A nanobody against the transcription antiterminator LicT

One threonine of LicT, a transcription antiterminator from Bacillota, sits on a strand where it offers a binder both its hydroxyl and its backbone. Around it lie hydrophobic side chains and helices rich in acidic residues. The binder here is a 124-residue nanobody. Nothing has been tested at the bench, so all structures and effects on binding are computed predictions.

Target: MQIKKVLNNNVVVVETADQKEMIVMGRGIAFQKKTGDFIQEELIEKTFILETAALSEKLKELLSDIPLAHLRVADDIVQYAQEKLETDLKENIYLTLTDHVNFAISRYKKGFI

Starting nanobody: QVKLEESGGGSVQTGGSLRLTCAASGRTSRVQAMGWFRQAPGKEREFVSGILLSVGATGYADSVKGRFTISRDNAKNTVDLQMNSLKPEDTAIYYCAAHNRESLQILREGGKYWGQGTQVTVSS

The predicted pose of the binder on its target:
Amino acid sequence: MQIKKVLNNNVVVVETADQKEMIVMGRGIAFQKKTGDFIQEELIEKTFILETAALSEKLKELLSDIPLAHLRVADDIVQYAQEKLETDLKENIYLTLTDHVNFAISRYKKGFI
Amino acid sequence: QVKLEESGGGSVQTGGSLRLTCAASGRTSRVQAMGWFRQAPGKEREFVSGILLSVGATGYADSVKGRFTISRDNAKNTVDLQMNSLKPEDTAIYYCAAHNRESLQILREGGKYWGQGTQVTVSS
Repeated sequence: MQIKKVLNNNVVVVETADQKEMIVMGRGIAFQKKTGDFIQEELIEKTFILETAALSEKLKELLSDIPLAHLRVADDIVQYAQEKLETDLKENIYLTLTDHVNFAISRYKKGFI
Repeated sequence: QVKLEESGGGSVQTGGSLRLTCAASGRTSRVQAMGWFRQAPGKEREFVSGILLSVGATGYADSVKGRFTISRDNAKNTVDLQMNSLKPEDTAIYYCAAHNRESLQILREGGKYWGQGTQVTVSS
């Protein structure tokens, strides 16, 4: 998987062999990497296939600004919900939940210590 | 709700080869990572190899790098472990493991779902 864009140290956009974009997340996955480089695949923690241009841009913006720890919490919540509901959640629900979880954690840390 | 069944275990001489297969059934759409662990008599279970089903990324324990190859067949919901250049130290019960997280690092810590295990014996 070849890096198309680095969003932050833990999040990259890659291009697959069939020219589809994916967002790939993992701790340090972009460390000392740039566009055109290949990722260390052992560092992958989550991938997102970008199905529409609108969802792609919103997801890139969201994931570029969120601390990895907050993304991990959101992913755990989604995985738990999908297990308990016995269904796959749509990508726009994932985005909305992730944004709300990150906002809640950020306000808690800033405002209530 | 995920069932894992191992096959392909057996006995082989030092330097020989075996191929293990793990078949996943049930709610496999949530399985994101699969791999192999092993446990020798009197030892703790250890990670051997893993693969991410979506992208095919692989990881190996240092003790098996260059000798073992993990592969997947998503159409069959199977993962194979090709074990070459086997040594007596590779003698163990081999367990298939699966996880619903798309991370080799998490899988290395242990699976969410486990098979019953298959014996691999390497004689000198």

Numbering is sequential along each chain, without an antibody scheme. At the start, the binder's CDR1 meets target Gln82, Glu83 and Glu86, while CDR2 rests against Met1, Met22, Glu41, Ile44 and that threonine, Thr47. CDR3 reaches from Thr47 to Asp75, Asp76 and Glu83. Each round mutates the running best and is compared with it.

The first round changes Thr58 to Pro in CDR2, where the threonine only grazes target Glu42. The variant ranks worse and is dropped. It has no reliable pose, perhaps because proline constrains the backbone and removes an amide hydrogen.

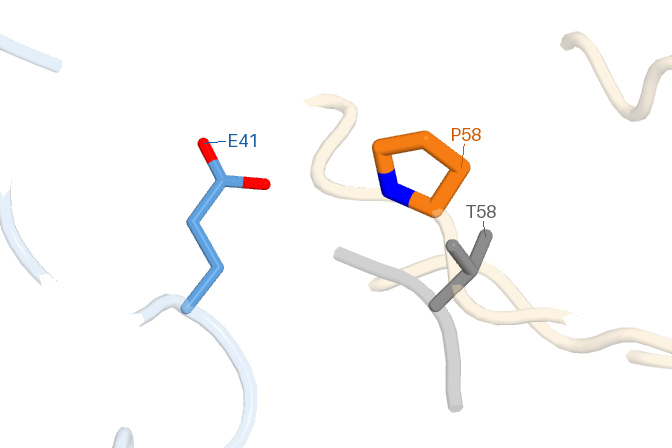
Thr58 to Pro near target Glu41, with the old side chain in gray, the new in orange and target residues in blue. In every panel, a dashed line is a polar contact in that particular model; some don't hold up in repeat predictions, and the text doesn't count them.

Next come Glu102 to Asp and Leu104 to Arg in CDR3. Glu102 lies against target Lys46 and Thr47, hydrogen bonding to the threonine's side chain and backbone, while Leu104 rests on Glu42. The pair ranks far worse, with no dependable pose. Aspartate may be too short for those bonds, but either mutation could be responsible.

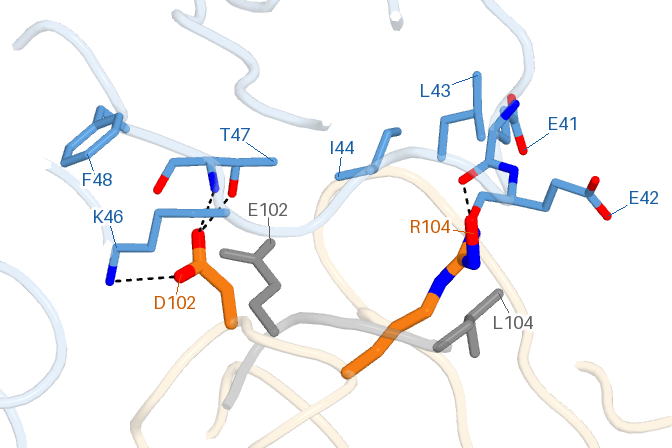
Glu102 to Asp and Leu104 to Arg, with target residues including Glu42, Lys46 and Thr47.

Another round takes Thr58 to Leu, again replacing the light contact with target Glu42. The ranking is about level, and the running best stays. Leucine brushes Glu41 and Glu42, while binder Arg27 loses its salt bridge to Glu86. Position 58 seems to contribute little directly.

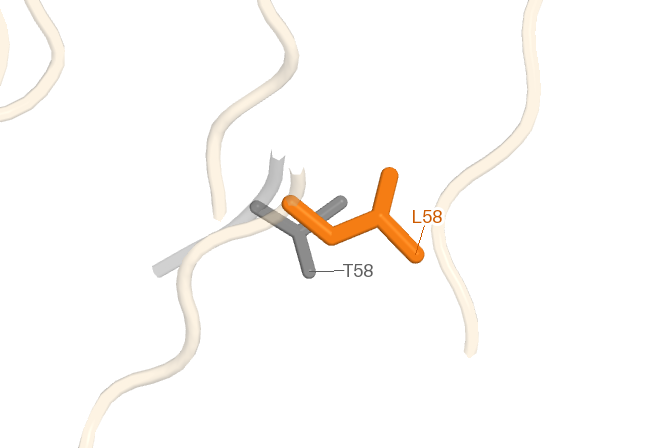
Thr58 to Leu, with no target residue near enough to draw.

Arg27 to Trp in CDR1 comes with Arg101 to Lys in CDR3. Arg27 leans on target Glu86 and pairs with its charge, and Arg101 forms salt bridges to Asp75 and Asp76. This design ranks better and becomes the running best. Trp27 covers Glu86 and Thr87 and hydrogen bonds to Asp88, while Lys101 preserves the bridges. Binder Arg30 trades its hydrogen bond with the Gln82 backbone for one with Gln79. The broad indole may suit this target loop, though the credit cannot be divided.

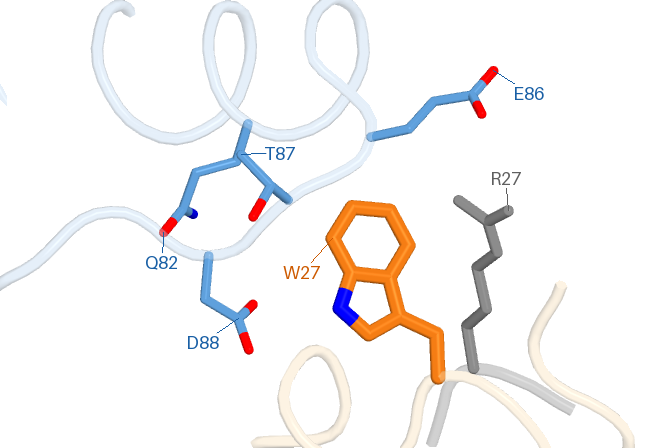
Arg27 to Trp beside target Gln82, Glu86, Thr87 and Asp88.

Arg30 to Gly in CDR1 removes that bond to target Gln79 and a salt bridge to Glu83. The result ranks better and is carried forward. Glycine makes no lasting contact, and binder Glu102 eases off Lys46, but Trp27 gains a hydrogen bond to the Glu86 backbone. A more flexible CDR1 may let the tryptophan settle.

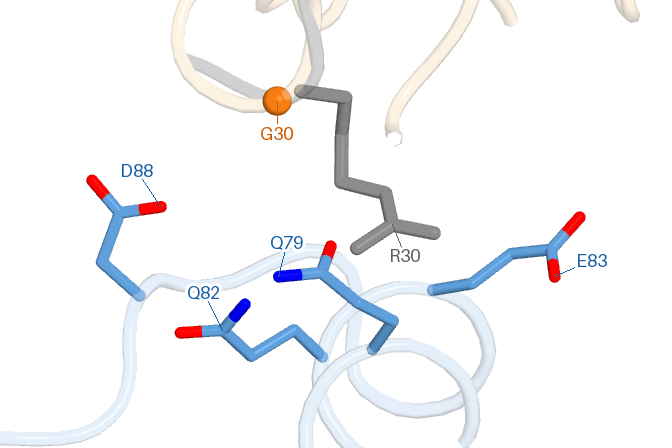
Arg30 to Gly near target Gln79, Gln82, Glu83 and Asp88.

Thr58 to Asp in CDR2 is then paired with Ser103 to Thr in CDR3. Thr58 now skims target Glu41, and Ser103 skims Ile44 and Glu45. Together they rank far worse, leaving the pose uncertain. Repulsion from the nearby glutamates is plausible, as is crowding by threonine's methyl group.

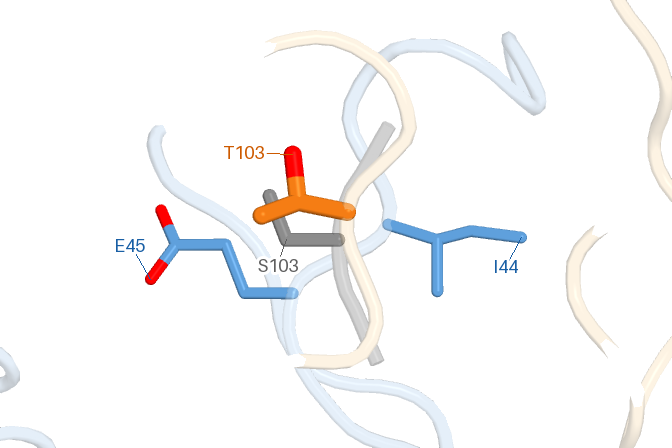
Ser103 to Thr beside target Ile44 and Glu45.

The following round makes Ser29 to Tyr in CDR1 and Val55 to Leu in CDR2. The serine just reaches target Asp88, and the valine nestles against Met1 and Met22. The variant ranks far worse, and no convincing pose emerges. Both replacements are larger, and either might overfill its space.

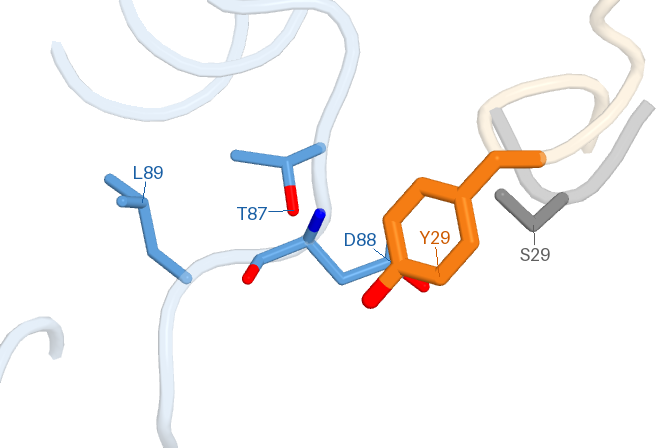
Ser29 to Tyr, overlaid on the earlier design's pose, near target Thr87, Asp88 and Leu89.

Leu104 to Arg now appears alone, at a CDR3 position that by this stage has no persistent target contact. It ranks far worse, again without a reliable pose. This mutation could therefore account for the earlier result with Asp102. Contacts do not explain the loss, though leucine may support the shape of the loop.

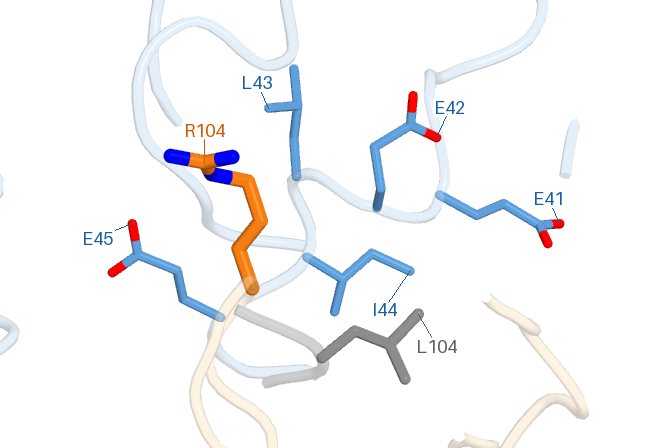
Leu104 to Arg, overlaid on the earlier design's pose, beside target Glu41 through Glu45.

Ser103 to Asn replaces the small CDR3 residue that brushes target Ile44 and Glu45. This one ranks worse and is set aside. Asparagine presses on Glu45 and binder Val55 gains contact with Thr47, but binder Gln105 loses its hydrogen bond to the Glu42 backbone. The extra bulk may displace the loop.

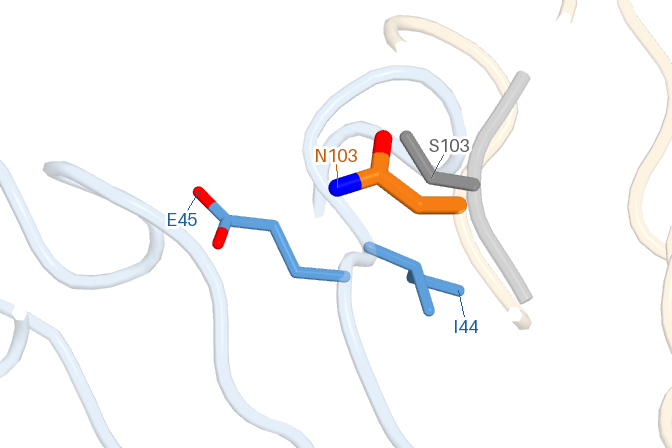
Ser103 to Asn beside target Ile44 and Glu45.

Farther along CDR3, Lys112 to Arg alters a salt bridge to target Glu83. The arginine version ranks better and is kept. It retains the bridge and also lies against Glu83, as does binder Tyr113. The flat guanidinium group probably adds surface contact to the same charge.

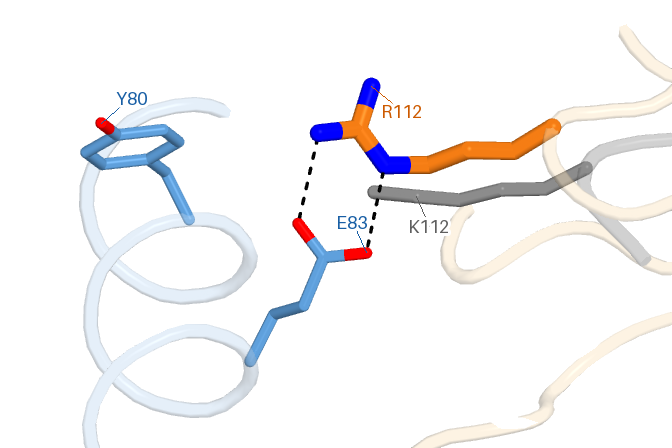
Lys112 to Arg beside target Tyr80 and Glu83.

Gly30 to Thr in CDR1 accompanies Val55 to Thr in CDR2. The glycine has no regular partner, whereas the valine sits against target Met1 and Met22. The combination ranks far worse and cannot be placed with confidence. Threonine may stiffen CDR1, or its hydroxyl may be unwelcome among the methionines.

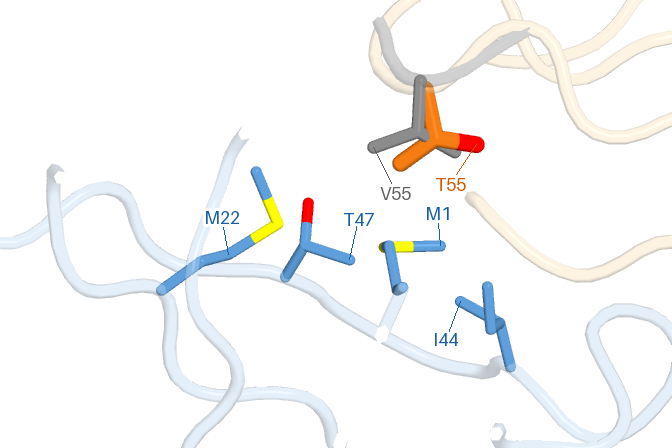
Val55 to Thr, overlaid on the earlier design's pose, among target Met1, Met22, Ile44 and Thr47.

Ser54 to Lys lengthens a CDR2 residue in glancing contact with target Thr47. Ranking better, it takes over as the running best. Lysine hydrogen bonds to the threonine's side chain and backbone, although binder Tyr113 draws away from Glu83. A long reach ending in a donor seems to suit this strand.

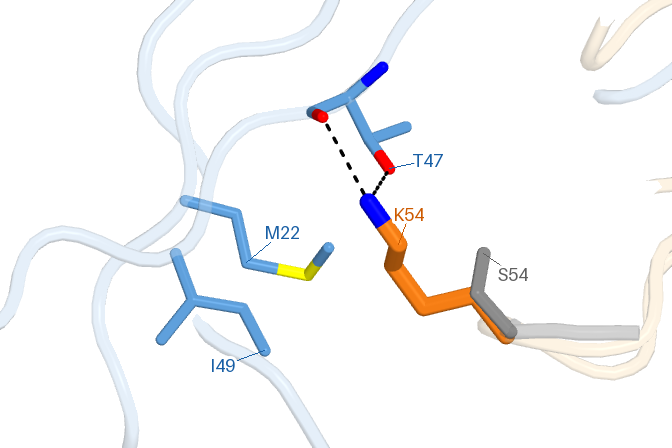
Ser54 to Lys near target Met22, Thr47 and Ile49.

Lys54 to Asp then reverses the charge of the residue making those bonds to target Thr47. The design ranks worse, so lysine stays. Aspartate holds no stable contact, probably because it is short and its carboxylate cannot donate hydrogen bonds.

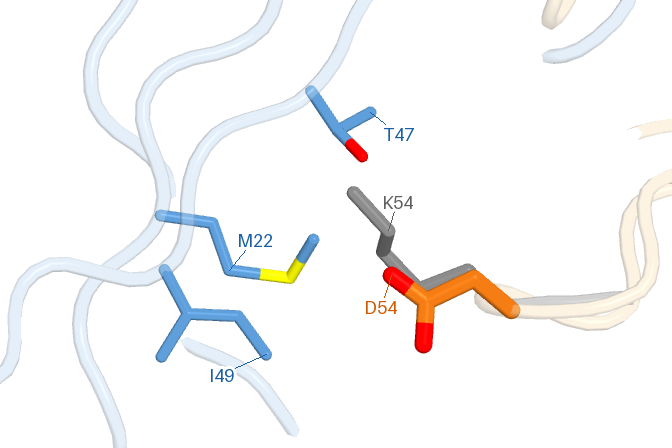
Lys54 to Asp near target Met22, Thr47 and Ile49.

Ser29 to Asn in CDR1 is combined with Asn100 to Ile in CDR3. Ser29 by now hydrogen bonds to target Asp88, and Asn100 lightly meets Gln79 and Glu83. The pair ranks better, and both are retained. Asn29 keeps the bond, while Ile100 fits against Gln79, Tyr80 and Glu83. Binder Arg112 gains contact with Tyr80, and Lys54 comes near the like charge of target Lys46. Fuller hydrophobic packing on the helix is a likely reason, though neither mutation is tested alone.

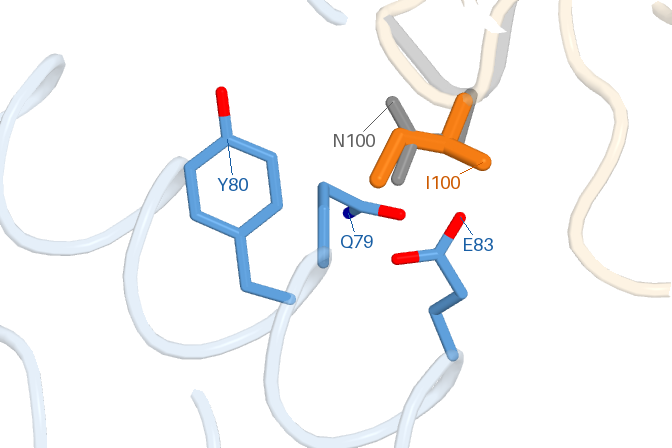
Asn100 to Ile beside target Gln79, Tyr80 and Glu83.

A further round makes Ala57 to Thr in CDR2 and Tyr113 to Gly in CDR3. Ala57 rests on target Glu41, and Tyr113 again lies against Glu83, hydrogen bonding to it. The variant ranks far worse. Neither replacement keeps a steady contact, binder Ile100 and Arg112 leave Tyr80, and Trp27 leaves Thr87. The tyrosine may brace its neighbours, but Thr57 could share the blame.

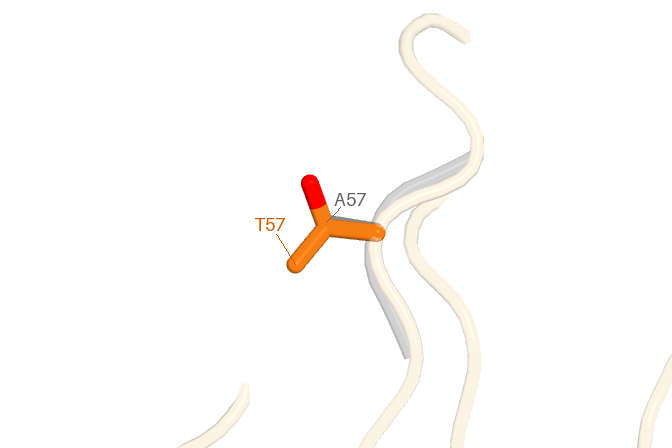
Ala57 to Thr, with the old binder overlaid on the new pose and no target residue close enough to draw.

Leu52 to Arg changes the CDR2 residue seated on target Ile44. It ranks far worse. Arginine keeps that contact and adds hydrogen bonds to the backbones of Glu41 and Ile44, yet binder Lys54 moves from Lys46 and loses its bond to the Thr47 side chain. The new bonds may not repay that disturbance or the cost of burying a charge.

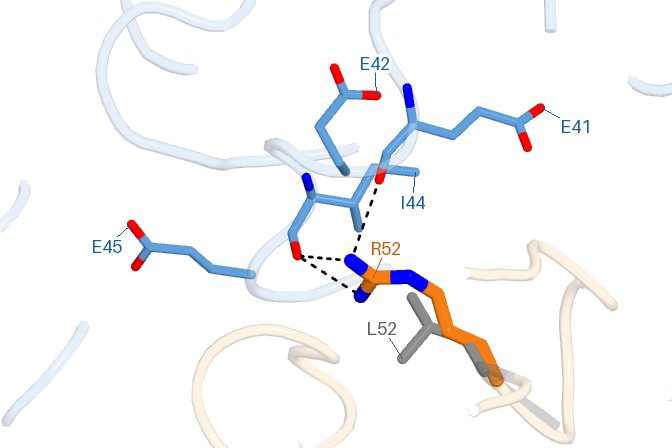
Leu52 to Arg among target Glu41, Glu42, Ile44 and Glu45.

Arg112 to Tyr replaces the CDR3 side chain that lies along target Tyr80 and Glu83 and forms a salt bridge to the glutamate. This variant ranks far worse and yields no trustworthy pose. Since lysine and arginine both hold the bridge, positive charge probably matters here.

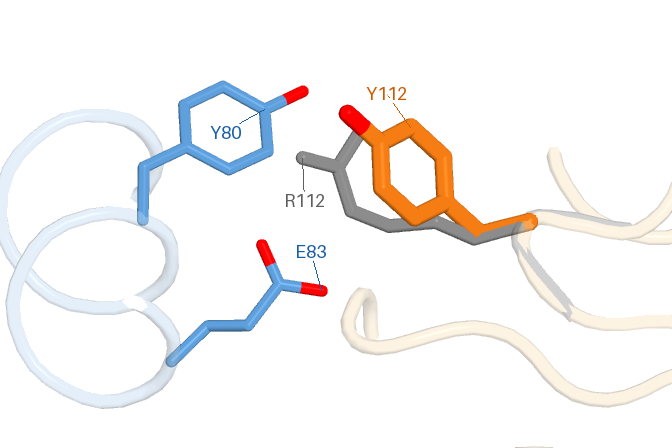
Arg112 to Tyr, overlaid on the earlier design's pose, beside target Tyr80 and Glu83.

The best design overall carries Arg27 to Trp, Ser29 to Asn, Arg30 to Gly, Ser54 to Lys, Asn100 to Ile, Arg101 to Lys and Lys112 to Arg. It ranks far better than the start, and its interface is predicted with confidence.

Final nanobody: QVKLEESGGGSVQTGGSLRLTCAASGWTNGVQAMGWFRQAPGKEREFVSGILLKVGATGYADSVKGRFTISRDNAKNTVDLQMNSLKPEDTAIYYCAAHIKESLQILREGGRYWGQGTQVTVSS

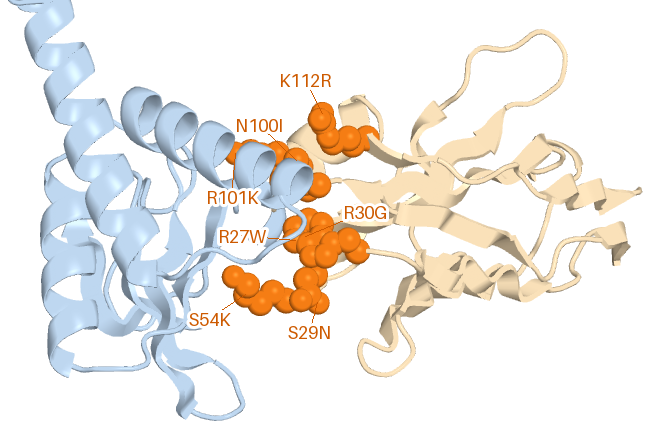
The whole final complex, with the target pale blue, the binder pale orange and side chains that differ from the start as orange spheres.

On the target's acidic helix, the predictions favor positive charge at binder position 101 for Asp75 and Asp76, and arginine at 112 for Glu83, with Ile100 and Tyr113 packed alongside. At target Thr47 they favor long hydrogen-bonding side chains, Lys54 and Glu102, next to hydrophobic Leu52 on Ile44 and Val55 on the methionines. For the loop from Glu86 to Asp88, the preferred CDR1 has a broad aromatic at 27, a small polar residue at 29 and glycine at 30. The predictions disfavor proline at 58, aspartate at 54, added bulk at 103 and tyrosine at 112. Acidic as the site is, they also weigh heavily against arginine in place of Leu52 or Leu104.